# Fitting a helical minibinder to a RelE/ParE family toxin

The surface this binder covers is mostly helical, with a hydrophobic middle, a rim of polar and charged side chains, and a strand along one edge. It belongs to a RelE/ParE family toxin from a type II toxin-antitoxin system of Oscillospiraceae.

Target sequence: MVYSVVVTDAAACDLDSILNYLVEQLHTPKAAVDLMTEYNEILDNLERYPYMFEESRISVRRKATYHKFLLGKYVGLYQVDETEKCVTIARIFHGSQNYQKYL

The minibinder has 78 residues and meets this surface with two helices.

Starting sequence: HPETPKEKHKRRLARLIEQDIIPYGNLLIAILRLAGKKAEKAGSDEDKKEVKDALDIAIEAAKLAYLVISKKYIELVA

Backbone model:
Amino acid sequence: MVYSVVVTDAAACDLDSILNYLVEQLHTPKAAVDLMTEYNEILDNLERYPYMFEESRISVRRKATYHKFLLGKYVGLYQVDETEKCVTIARIFHGSQNYQKYL
Amino acid sequence: HPETPKEKHKRRLARLIEQDIIPYGNLLIAILRLAGKKAEKAGSDEDKKEVKDALDIAIEAAKLAYLVISKKYIELVA
Repeated sequence: MVYSVVVTDAAACDLDSILNYLVEQLHTPKAAVDLMTEYNEILDNLERYPYMFEESRISVRRKATYHKFLLGKYVGLYQVDETEKCVTIARIFHGSQNYQKYL
Repeated sequence: HPETPKEKHKRRLARLIEQDIIPYGNLLIAILRLAGKKAEKAGSDEDKKEVKDALDIAIEAAKLAYLVISKKYIELVA
């Protein structure tokens, strides 16, 4: 069974902000393209392997199951809805950020 | 009620727009904007190389977007 992958408005905004930061502030457009490539590969994998990435420690505090993937220096958080067979990308943060603040 | 085939197609099209077309478009615009700023200031051989590198990366991004979006669109309409 192939899962659908949905990106929330918040996660889409997170990604856009990261890509713009890499290009416009850091002047590293190659890094931005590489990150977008990695991101797309991760989303493609999640359609078939929704549990390939480890569970986040934030799951304990939220009483909800979150998984995380690494994207360069950033971390993406997602949930899996087994009833709907849907993966939902919740947020994407810099690895040094306090994740609770953004959920 | 279960999702109809038409509702599924509409949902998949919306995701292609939101997850691929818009993010790649925004990225391409950002890279082209950077290249334009560097071109305005280009004077040395090193500056000219930086402009060329930015444009090459914009071309790379455009090619990648084309391949990803066209493949997903073909899968969508098949």

All structures and outcomes here are computed, with interface scores standing in for experimental measurements. Each round is compared with the baseline, the best design up to that point.

## 1. R15N

What happens when R15N shortens a side chain on the binder's first helix and removes its charge? The variant ranks far higher and becomes the baseline.

Arg15 hydrogen-bonds to the backbone of target Val5, whereas Asn15 has no lasting partner. Elsewhere, binder Val68 settles against target Asn40. These contacts hardly explain so large a gain, though arginine may be awkward to accommodate beside the strand.

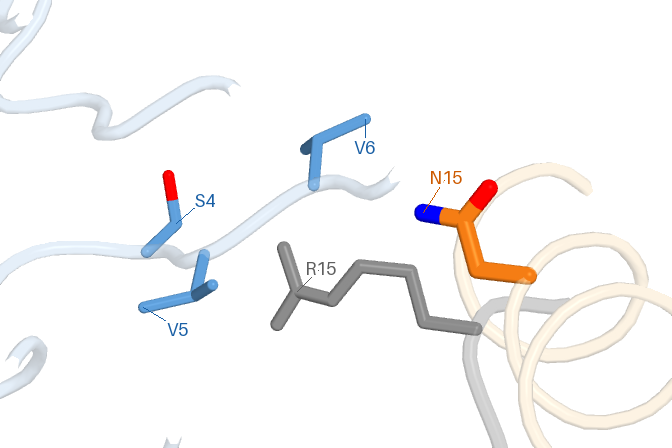
R15N beside target Ser4, Val5 and Val6, with the old side chain gray, the new one orange and target residues blue. Throughout, dashed lines are the polar contacts of just the one model drawn; the description keeps to bonds found in a majority of the models.

## 2. L64F

Does the second helix benefit from the aromatic ring of L64F? The substitution is predicted to be harmful and is dropped.

Leu64 lies against target Met36 and Thr37, but Phe64 keeps only Thr37. Nearby packing shifts, with binder Ala61 replacing Glu60 against target Val33 and binder Val68 leaving target Asn40. The rigid ring may fit this helix face less well.

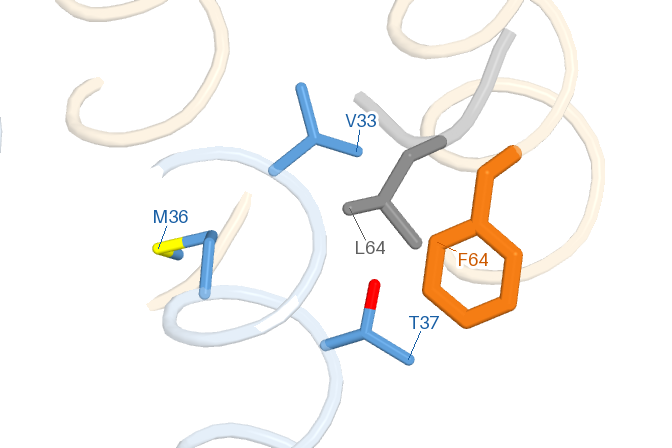
L64F with target Val33, Met36 and Thr37.

## 3. E60D and L64F

What if L64F comes with E60D, a shorter acid one turn away? The pair is inferior by the score, so the baseline stands.

Glu60 forms a salt bridge with target Lys30 and touches Val33, while Asp60 reaches neither. Phe64 again loses target Met36. Since L64F ranks lower by itself, any separate cost of shortening the acid is uncertain.

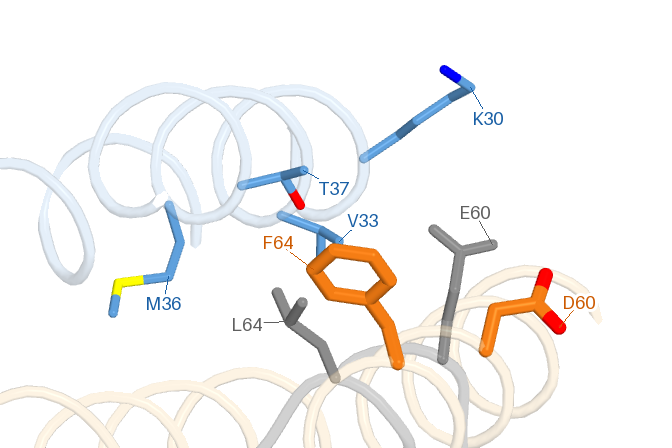
E60D and L64F with target Lys30, Val33, Met36 and Thr37.

## 4. I31L

Does it matter that I31L moves a side-chain branch on the first helix? The substitution is predicted to be neutral, and Ile31 stays.

Both isomers rest on target Val23 and Pro29, which suggests that this hydrophobic patch accepts either shape. Some packing by the second helix disappears without an evident penalty.

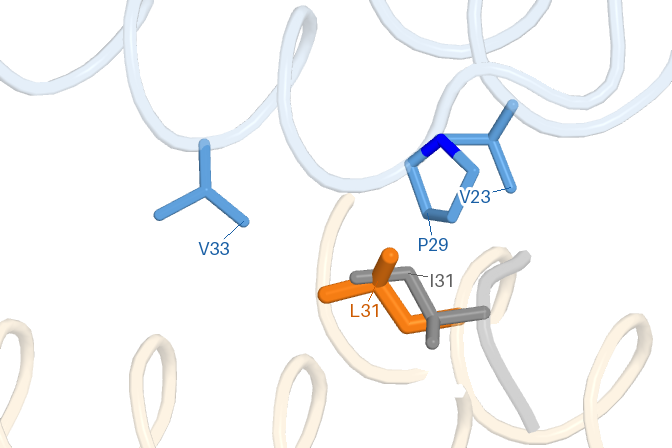
I31L with target Val23, Pro29 and Val33.

## 5. R33K

How does the first helix take R33K, which trades one positive side chain for another? The variant ranks about level with the baseline and is not kept.

Arg33 only grazes target Glu24 in this baseline, so Lys33 gives up little by having no stable contact. Elsewhere, binder Lys37 loses its salt bridge to Glu24 while binder Lys72 gains one to target Asp44, possibly balancing out.

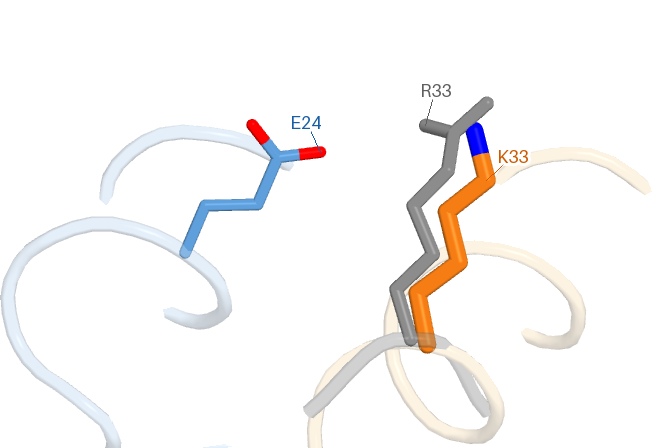
R33K with target Glu24.

## 6. N15K and L64Q

What follows when N15K adds a positive charge to the first helix and L64Q puts an amide on the second? This design is expected to be a stronger binder, and both substitutions carry forward.

Lys15 hydrogen-bonds to the backbone of target Val5, which Asn15 does not. Gln64 gives up leucine's contact with target Met36 but stays against Thr37, hydrogen-bonding to its side chain and backbone. Binder Gln19 also gains a bond to the backbone of target Val7. An amide plausibly suits threonine's hydroxyl, although neither substitution can take the credit alone.

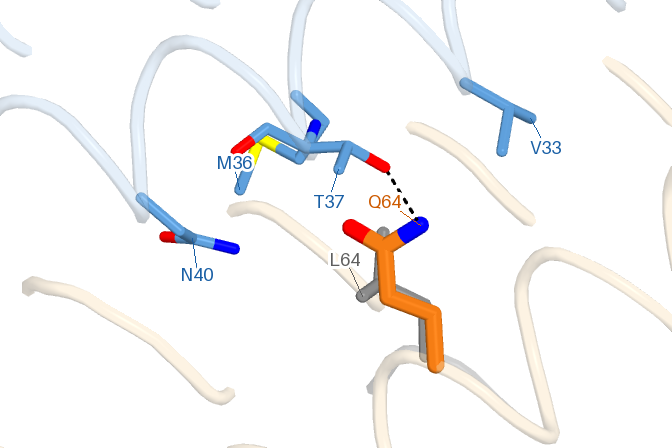
L64Q with target Val33, Met36, Thr37 and Asn40.

## 7. K15L and L27F

How does the first helix fare with a hydrophobic side chain from K15L and a larger ring from L27F? The variant ranks far lower and is set aside.

Leu15 cannot make lysine's bond to target Val5. Leu27 sits on target Val33 and Met36, whereas Phe27 leaves Met36 and spreads over Leu19, Val23, Ala32 and Val33. Binder Gln19 and Asn26 lose hydrogen bonds to target Val5 and Asp16, respectively. The ring may displace the helix even as it touches more residues, but the two substitutions are not separated here.

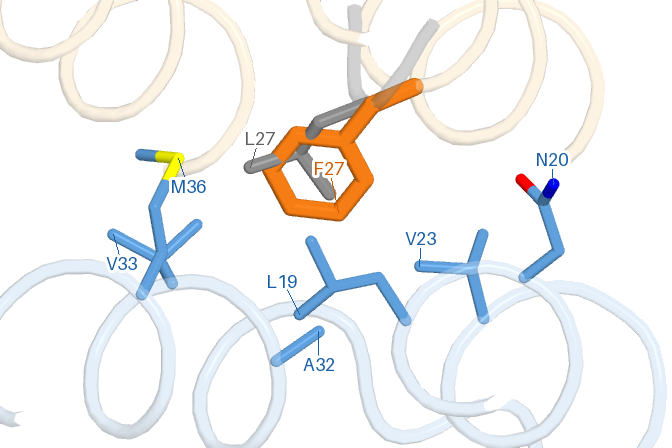
L27F with target Leu19, Asn20, Val23, Ala32, Val33 and Met36.

## 8. E40K

Is the design sensitive to E40K, a charge reversal late in the first helix? The substitution is predicted to be harmless, with no gain to move the baseline.

Neither Glu40 nor Lys40 has a persistent contact with the target, which probably explains why the sign of the charge matters so little.

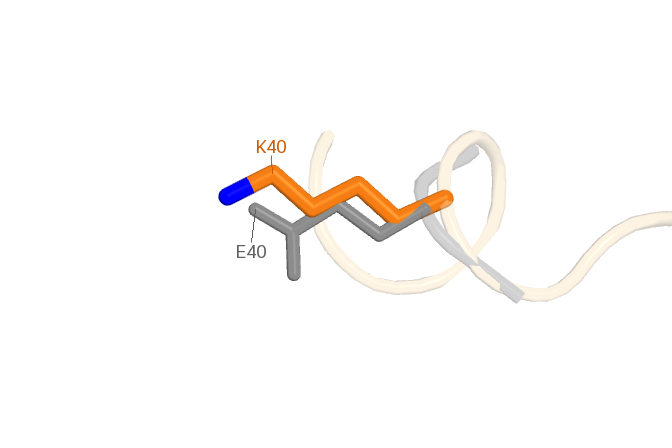
E40K, with no target residue near enough to draw.

## 9. K15R and I31E

What comes of restoring arginine with K15R while I31E introduces an acid? The combination is predicted to be strongly deleterious and is discarded.

The variant cannot be placed reliably on the target, so its contacts are unknown. A charge where Ile31 covers target Val23 and Pro29 would probably be costly to shield from water. Yet Arg15 also fares poorly against asparagine in round 1, so both substitutions may contribute.

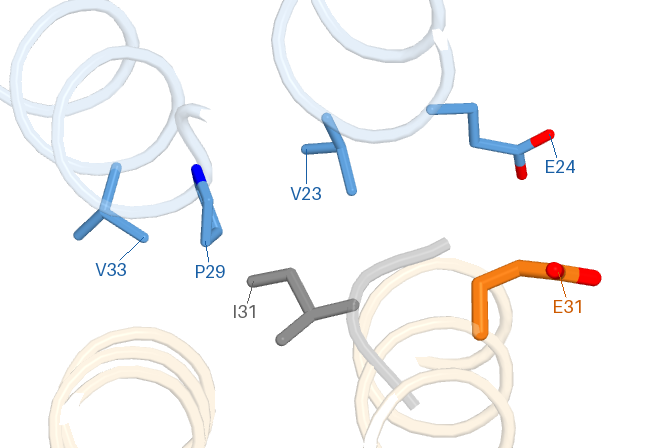
I31E, laid onto the earlier design's pose, with target Val23, Glu24, Pro29 and Val33.

## 10. K15I

What does K15I do by replacing a flexible amine with a branched hydrocarbon? The ranking hardly moves, and Lys15 remains.

Ile15 merely brushes target Val5 and loses the backbone hydrogen bond, so that bond appears dispensable. This points toward Gln64 as the source of the gain in round 6, without proving it.

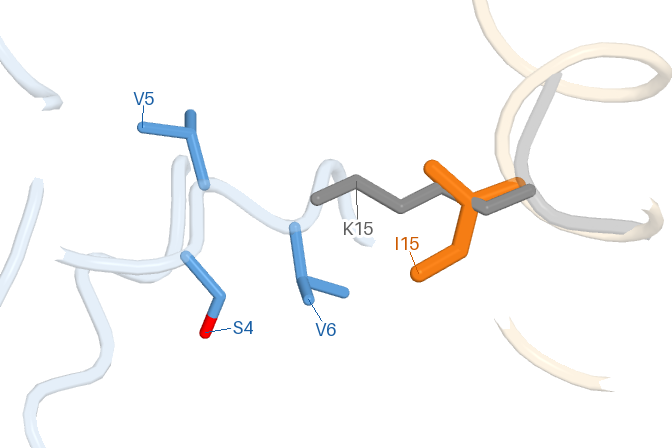
K15I with target Ser4, Val5 and Val6.

## 11. I57V

Does trimming one carbon with I57V affect the second helix? The two designs are about equal by the score, and the baseline keeps Ile57.

Valine lies against target Pro29 and Lys30 just as isoleucine does. The extra carbon apparently adds little at this end of the target helix.

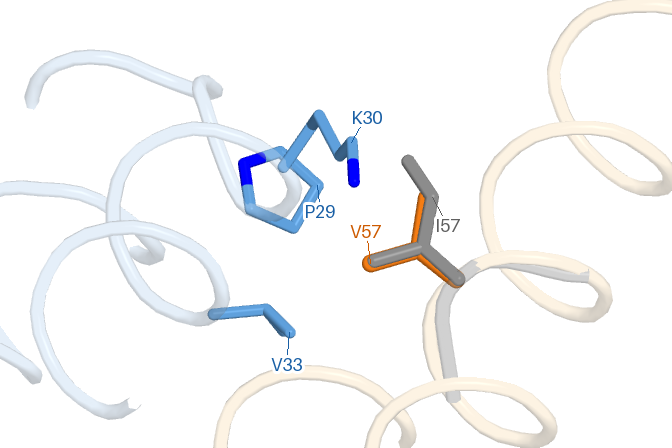
I57V with target Pro29, Lys30 and Val33.

## 12. L27I

And what of L27I, which changes shape while keeping the same size? The variant is expected to be a much weaker binder, so Leu27 stays.

Ile27 retains target Val33 but exchanges Met36 for Ala32. Binder Gln19 also loses its packing against target Val6 and its bond to the Val7 backbone. Phe27 likewise leaves Met36 in round 7, suggesting that leucine's particular shape helps seat the helix.

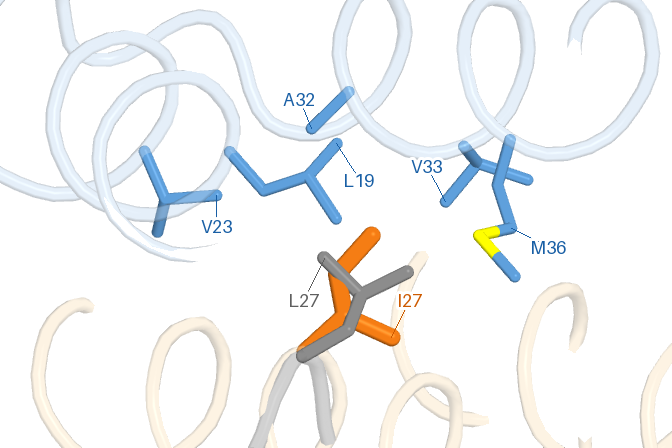
L27I with target Leu19, Val23, Ala32, Val33 and Met36.

## 13. D20N and Q64M

Where does the design land when D20N neutralizes an acid on the first helix and Q64M replaces an amide with a thioether? It ranks lower, and neither substitution is retained.

Binder position 20 only skims target Asn40 in either form. Met64 loses glutamine's hydrogen bonds to target Thr37 and scarcely reaches it, while binder Gln19 loses contacts with the strand. The missing Thr37 bonds are a plausible cause, though D20N is not tested alone.

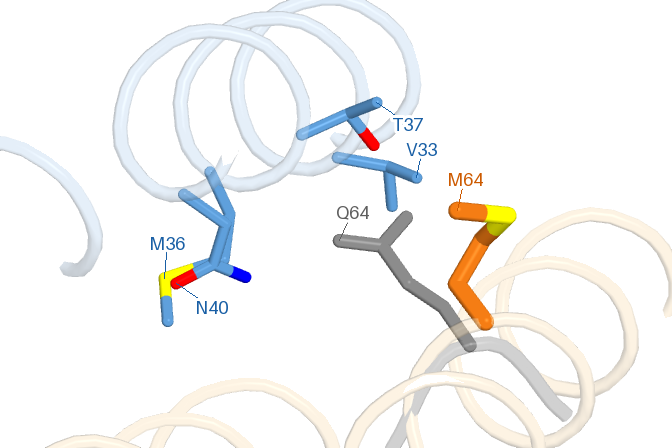
Q64M with target Val33, Met36, Thr37 and Asn40.

## 14. P23I

What is the effect of P23I, which replaces a proline within the first helix? The substitution is predicted to be beneficial and joins the baseline.

Pro23 makes only glancing contact with target Met36, whereas Ile23 packs against it. Isoleucine also restores a backbone NH, which may make the helix more regular. Binder Lys8, His9 and Arg12 now engage target Glu84, Ser4 and Val6, respectively, while binder Lys15 and Gln19 release the backbone of target Val5. The gain may reflect both local packing and this rearrangement.

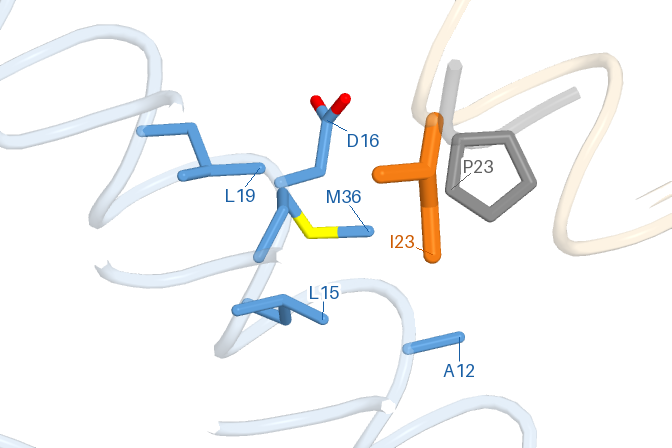
P23I with target Ala12, Leu15, Asp16, Leu19 and Met36.

## 15. I31M

Does the longer, more flexible side chain of I31M change matters? It is predicted to be neutral and is not adopted.

Met31 preserves the contacts with target Val23 and Pro29 and adds Val33, while binder Ile23 picks up target Ala12. As with leucine, covering the hydrophobic patch seems sufficient, and extra contacts bring no clear reward.

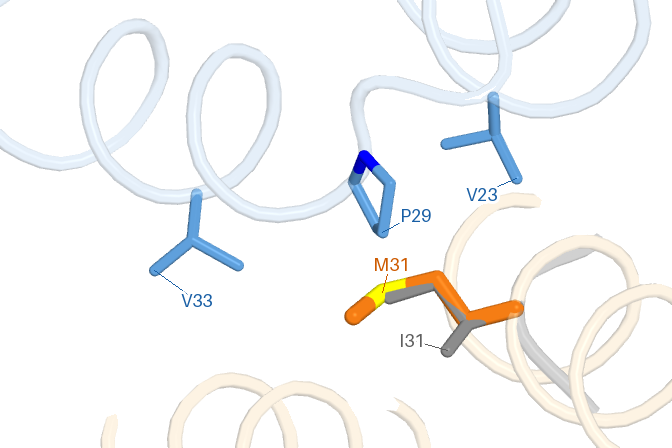
I31M with target Val23, Pro29 and Val33.

## 16. R33K

How does R33K behave in the baseline that now contains Ile23? Once again it ranks about the same, and Arg33 stays.

This time Arg33 has a salt bridge to target Glu24, which Lys33 fails to maintain. Binder Ala30 and Lys37 lose their contacts with Glu24 too. The contacts do not explain the unchanged rank, although salt bridges exposed to water often contribute little.

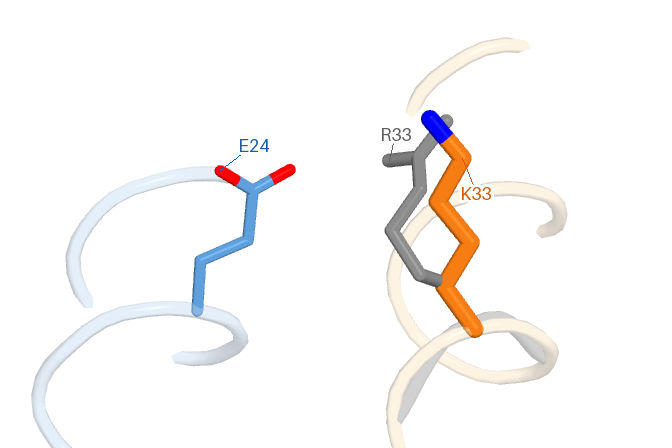
R33K with target Glu24.

## What this target wants from a binder

The best design overall comes from round 14. It carries R15K, P23I and L64Q relative to the start, ranks far higher than that design, and has a confidently predicted interface.

Final sequence: HPETPKEKHKRRLAKLIEQDIIIYGNLLIAILRLAGKKAEKAGSDEDKKEVKDALDIAIEAAKQAYLVISKKYIELVA

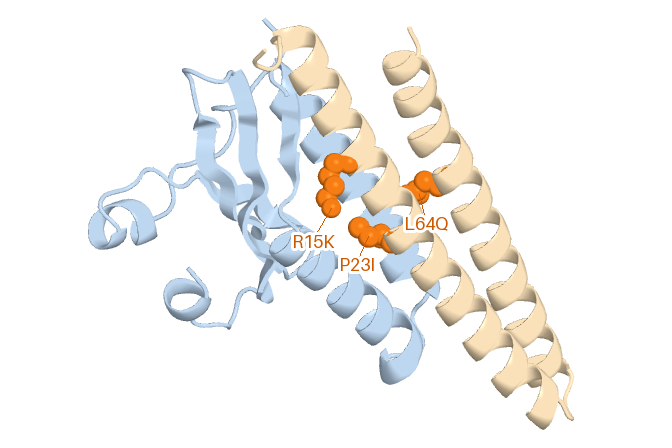
The whole final complex, with the target pale blue, the binder pale orange and side chains that differ from the start as orange spheres.

The predictions favor an aliphatic face on the first helix, with Ile23 against target Met36 and Ile31 and Leu34 over target Val23 and Pro29. Binder position 31 also accepts leucine or methionine, while an acid there is suspect. Position 27 favors leucine, even though it is not among the final model's steady contacts. Isoleucine there ranks far lower, as does the pair containing phenylalanine.

Around that face, the favored design uses polar partners: binder Gln19 for the backbone of target Val7, Tyr24 for target Asn40, Asn26 for target Asp16 and Glu60 for target Lys30, none of them varied alone. At binder position 64, the predictions lean toward glutamine bonded to target Thr37 and away from phenylalanine or, less certainly, methionine.

The edges allow more freedom. Lysine and isoleucine rank alike at binder position 15, though arginine is best avoided, and the substitutions tried at 33, 40 and 57 are predicted to be neutral. Overall, the predictions favor well-matched shapes at the center over simply adding contacts.